The target is a bacterial cold shock domain-containing protein: MARGTIKWFNGDKGYGFIQAENGGRDIFVHRTAVEGLGFNEVLREGELVEYTLRQTPKGPQAVDVERLQDQLL

The starting binder is a nanobody, numbered sequentially along its chain: QVQLVESGGGLVQAGGSLRLSCAASGFTNIIVRTAWYRQAPGKEREWVAAIYYIGDEIRYADSVKGRFTISRDNAKNTVYLQMNSLKPEDTAVYYCNVRVRIAPGSFAKYWGQGTQVTVSA

All structures and effects on binding described here are computed predictions, not measurements.

## Mutant 1

Should A35->S + K109->G in the binder count as a gain in binding? No, it is predicted to lose binding. Binder A35 only grazes target E35, but K109 rests against target M1 and forms a salt bridge with E66. Glycine can do neither, which may explain the loss, although the serine could contribute.

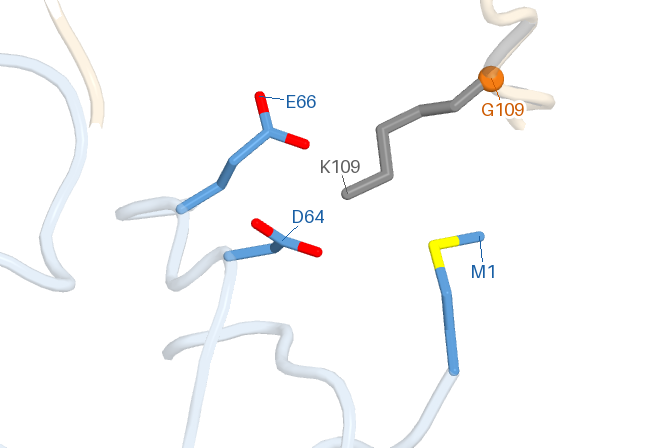
K109->G on the earlier pose near target M1, D64 and E66, with the old side chain gray, the new orange and target residues blue. Throughout, dashed lines are the polar contacts of just the one model drawn; the text goes by what most predictions agree on, which may be fewer bonds.

## Mutant 2

Does V32->A + R33->P make the binder less effective? Yes, predicted binding falls. Binder V32 has no stable contact, whereas R33 forms salt bridges with target E35 and E66. Proline removes that positive charge and constrains the backbone, and either effect could hurt. The mutant cannot be placed reliably on the target.

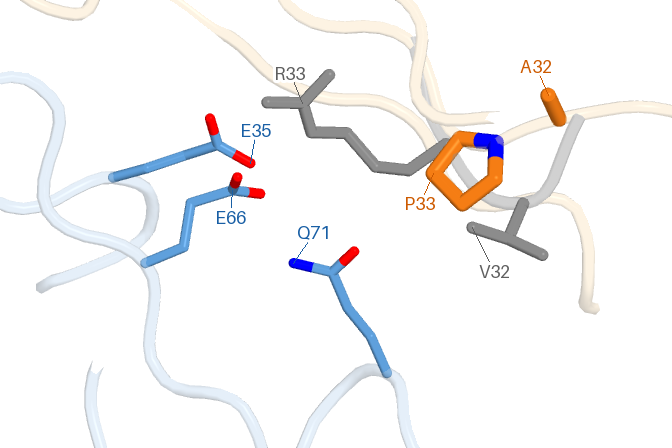
V32->A + R33->P on the earlier pose, near target E35, E66 and Q71.

## Mutant 3

Is binding tighter, looser or the same with R33->Y + R59->H? It is predicted to be looser. Binder R59 hydrogen-bonds to the backbone of target G36 and pairs with E41. Tyrosine and a mostly neutral histidine probably cannot replace the arginines' salt bridges, though the new contacts are uncertain.

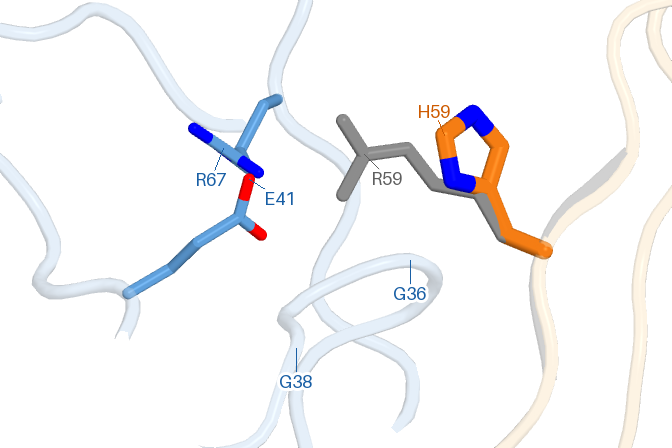
R59->H on the earlier pose, near target G36, E41 and R67.

## Mutant 4

Is it true that R33->T + R99->N changes binding very little? No, modelled binding deteriorates. Binder R99 pairs with target E50 and E66, sharing the latter with binder R33. No dependable pose emerges, suggesting that short, neutral polar groups lack the reach and charge these glutamates favor.

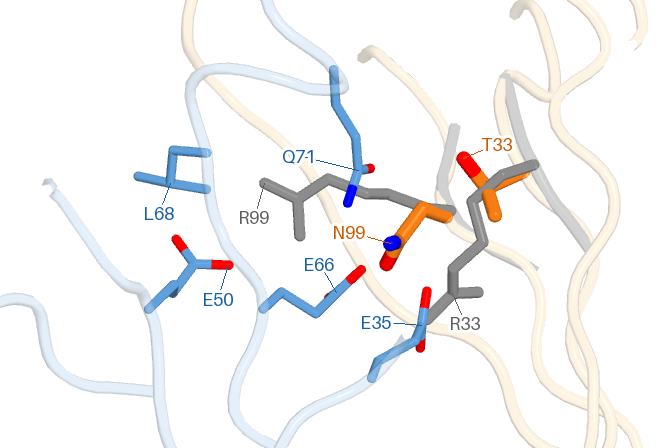
R33->T + R99->N on the earlier pose, near target E35, E50 and E66.

## Mutant 5

Does R33->I + R99->Y do anything to binding at all? Yes, it is predicted to weaken it. The same arginines give way to more hydrophobic residues, and the binder's placement is again uncertain. Bulk seems a poor substitute for charge beside target E35, E50 and E66.

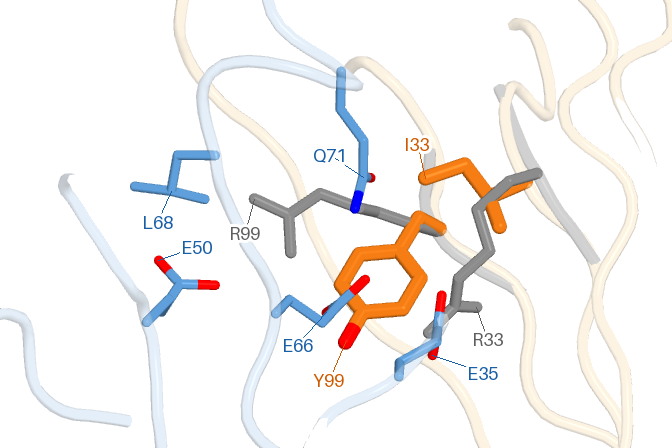
R33->I + R99->Y on the earlier pose, near target E35, E50 and E66.

## Mutant 6

Does Y52->P + I54->F + K109->R leave affinity intact? No, predicted affinity drops. Binder Y52 hydrogen-bonds to target E35, and binder I54 lies against target L73. Proline removes the bonding hydroxyl and phenylalanine adds bulk, while arginine keeps the lysine's charge. Without a reliable pose, the blame cannot be apportioned.

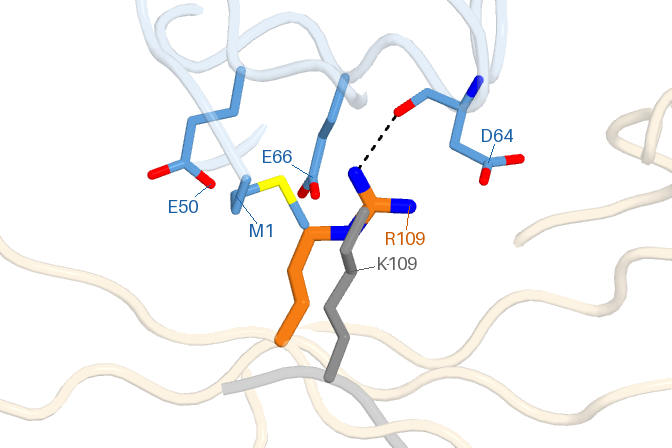
K109->R near target M1, E50, D64 and E66.

## Mutant 7

Is I54->T + K109->G a gain-of-binding mutant? No, it loses binding in the prediction, and its contacts are unresolved. Threonine offers target L73 less hydrophobic surface, and glycine gives up the salt bridge to target E66, so both may cost something. The starting design remains the running best.

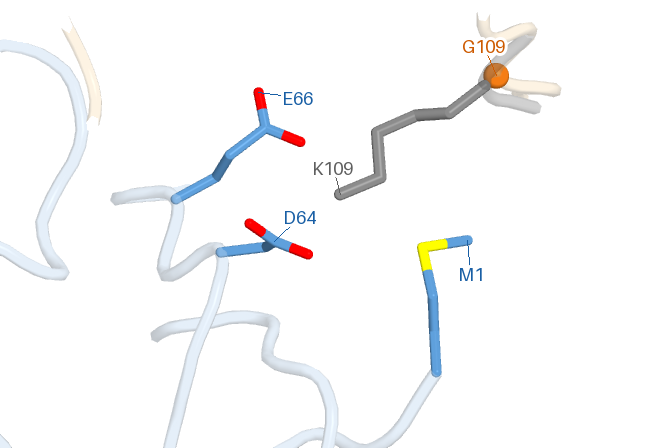
K109->G on the earlier pose, near target M1, D64 and E66.

## Mutant 8

Does E57->Q + G105->E render the binder less effective? No, it is predicted to be more effective, and becomes the running best. Binder G105 only brushes target R3 and L72, whereas E105 makes a backbone hydrogen bond to R3. Binder E57 has no steady partner, and Q57 just reaches target D70. Binder Y52 also gains packing against target Q71. The new hydrogen bond may help, as may removing a negative charge near an aspartate.

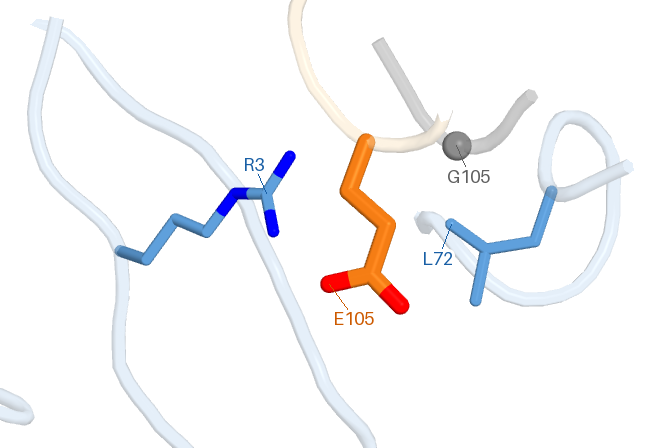
G105->E near target R3 and L72.

## Mutant 9

What is the verdict on I54->V + R99->G: tighter, looser or unchanged? Predicted binding is much looser, with no clear pose. Binder R99 now hydrogen-bonds to target Q71 besides pairing with E50 and E66. Losing that side chain plausibly outweighs relieving its repulsion with target R3, and valine may also pack less well against target L73.

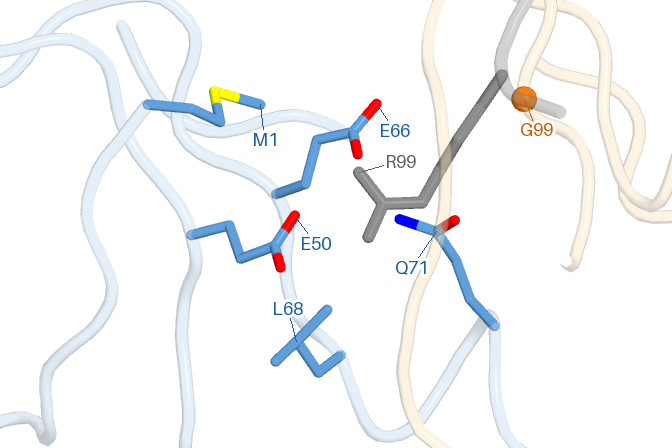
R99->G near target E50, E66 and Q71.

## Mutant 10

True or false: R33->N + R101->D binds much like the running best? False, computed binding deteriorates sharply. Binder R33 bridges target E35 and E66, while binder R101 leans on target L73. The new contacts are unknown, but removing both positive charges and adding a negative one probably suits this acidic surface badly.

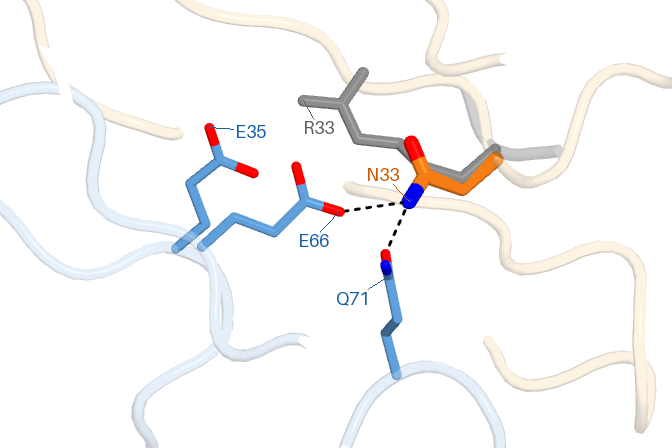
R33->N near target E35, E66 and Q71.

## Mutant 11

Does R33->L + F107->L have any effect on binding? Yes, it greatly weakens predicted binding and leaves the pose in doubt. Binder F107 only skims target M1, R3, Q71 and L72. The lost salt bridges of binder R33 are therefore the likelier cause, though the pair does not isolate them.

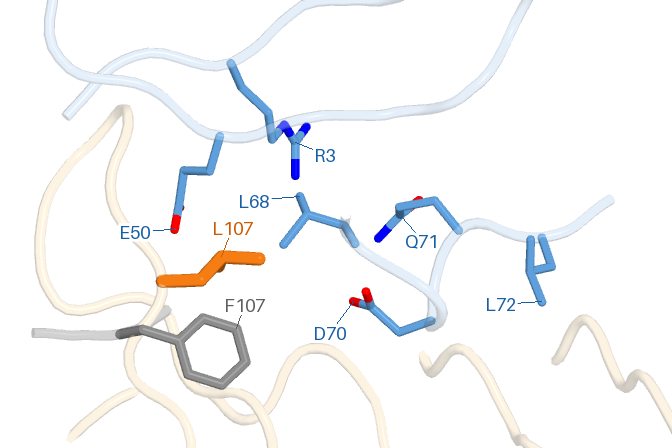
F107->L near target R3, L68, Q71 and L72.

## Mutant 12

Does affinity hold steady with R33->Y + Y52->F + F107->Q? No, it is predicted to drop steeply, and no trustworthy pose results. Target E35 stands to lose both its salt bridge with binder R33 and its hydrogen bond from binder Y52. A carboxylate stripped of partners is costly to bury, which may matter more than the light contacts of binder F107.

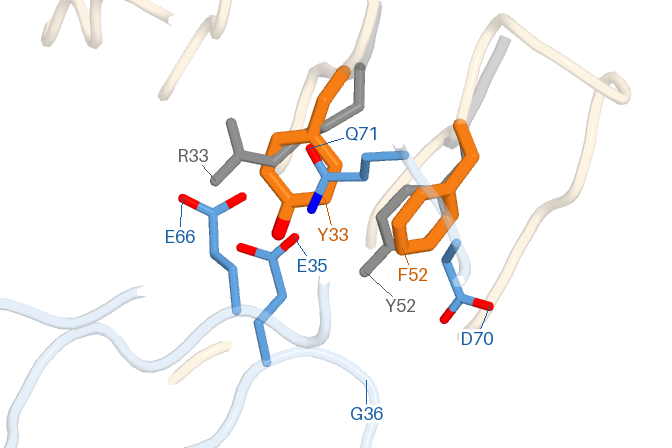
R33->Y + Y52->F on the earlier pose, near target E35, E66 and Q71.

## Mutant 13

Should R33->I + R59->V be considered a gain? No, it shows a large predicted loss, with no settled placement. These branched hydrocarbons cannot reproduce the arginines' salt bridges to target E35, E66 and E41, or the hydrogen bond to the target G36 backbone, which probably explains the result.

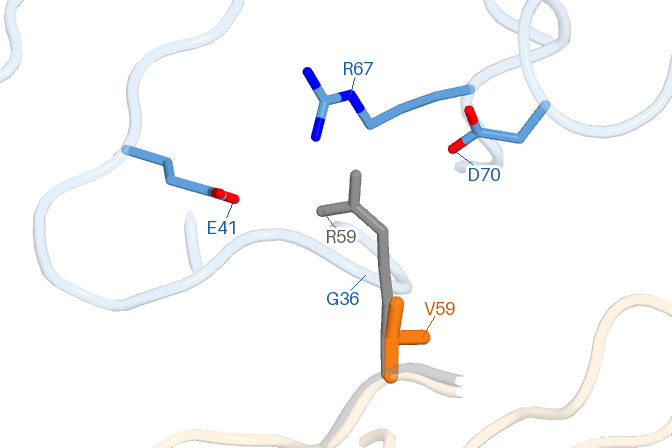
R59->V on the earlier pose, near target G36, E41 and R67.

## Mutant 14

Does E105->L + K109->R make the binder less effective? No, it is predicted to be far more effective, and both substitutions carry forward. Binder L105 keeps the backbone hydrogen bond to target R3, so that bond needs no glutamate. Binder R109 retains the lysine's contacts with target M1 and E66 and adds a salt bridge to E50.

The pose shifts too: binder R99 leaves target E50 but escapes the like charge of target R3, and binder A50 settles against target E35. Arginine's broad charged group may suit spanning the glutamates. Still, K109->R also appears in the weaker mutant 6, so it guarantees nothing, and the leucine may share the credit.

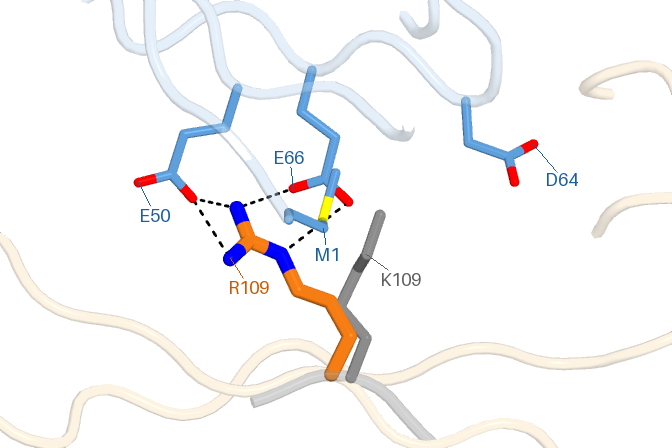
K109->R near target M1, E50, D64 and E66.

## Mutant 15

Does I30->P + G55->R + A108->E bind more tightly, more loosely or the same? More tightly, by prediction, making it the running best. Binder positions 30 and 108 have no lasting contact before or after. Binder G55 grazes target Q71, and R55 only brushes target D70, L72 and L73, so direct contacts do not explain the gain. A shift in pose may contribute: binder V32 and I54 now pack against target Q71 in place of binder Q57, and binder Y52 moves from target L72 to D70.

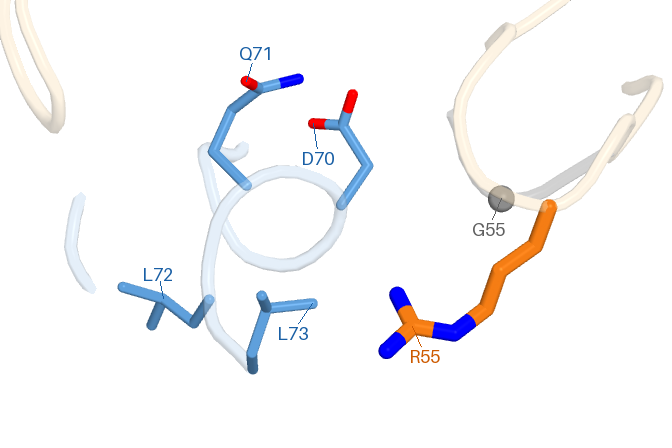
G55->R near target D70, Q71, L72 and L73.

## Mutant 16

Is it true that R33->N + F107->H makes little difference? No, modelled binding deteriorates greatly. Binder N33 hydrogen-bonds to target E35, where arginine has salt bridges to E35 and E66. Binder H107 trades the phenylalanine's packing against target L68 and Q71 for a hydrogen bond to E66 and contact with L73. As the pose shifts, binder Y52 loses its bond to target E35. The new contacts apparently cannot repay these losses.

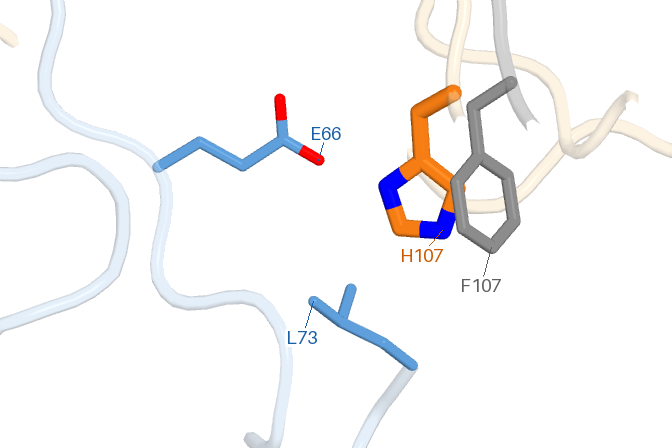
F107->H near target E66 and L73, with the old binder laid onto the new pose.

## Mutant 17

Does R99->D + R109->T leave affinity intact? No, predicted affinity plunges and the binder sits differently. Binder R99 pairs with target E66 and D70, whereas D99 pairs with target R3 and touches L68 but lies near the like charge of E50. Binder T109 merely grazes target R3, giving up the salt bridges to E50 and E66. Lost charge complementarity is the likely cause.

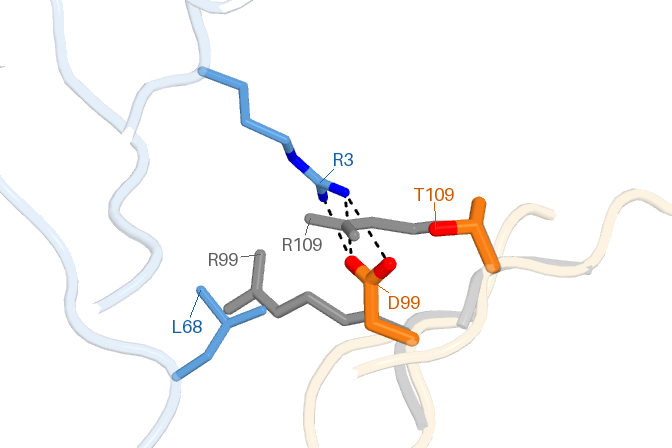
R99->D + R109->T near target R3 and L68, with the old binder laid onto the new pose.

## What the predictions favor

The best design is mutant 15, predicted to bind far better than the start, with a confidently modelled interface. It carries I30->P + G55->R + E57->Q + G105->L + A108->E + K109->R.

Its sequence is: QVQLVESGGGLVQAGGSLRLSCAASGFTNPIVRTAWYRQAPGKEREWVAAIYYIRDQIRYADSVKGRFTISRDNAKNTVYLQMNSLKPEDTAVYYCNVRVRIAPLSFERYWGQGTQVTVSA

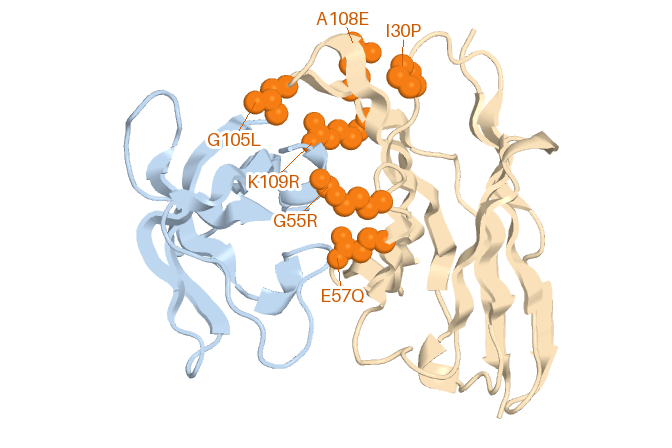
The final complex, with the target pale blue, the binder pale orange and side chains that differ from the start as orange spheres.

Above all, the predictions favor long, positive side chains around target E66. Binder R33, R99 and R109 all pair with it, and also reach target E35, D70 and E50 respectively. Target E35 takes hydrogen bonds from the binder's Y37 and Y52 and packs against its W47, suggesting a preference for aromatics with polar groups there.

Around this core, binder R59 engages target E41 and the G36 backbone, binder E44 and R45 complement target R54 and D64, and binder D62 bonds to the target F39 backbone. These framework contacts are never tested by substitution. Hydrophobic binder V32, I54 and F107 pack against target Q71, to which binder R101 hydrogen-bonds, and the backbone bond between binder position 105 and target R3 forms with either glutamate or leucine.

The predictions disfavor neutral or acidic replacements at binder positions 33, 59, 99 and 109, and removing the hydroxyl of binder Y52. Every such mutant fares worse, although each carries other substitutions, so the evidence lies in the repeated pattern. The favored designs keep the charged core and vary the residues around its edge.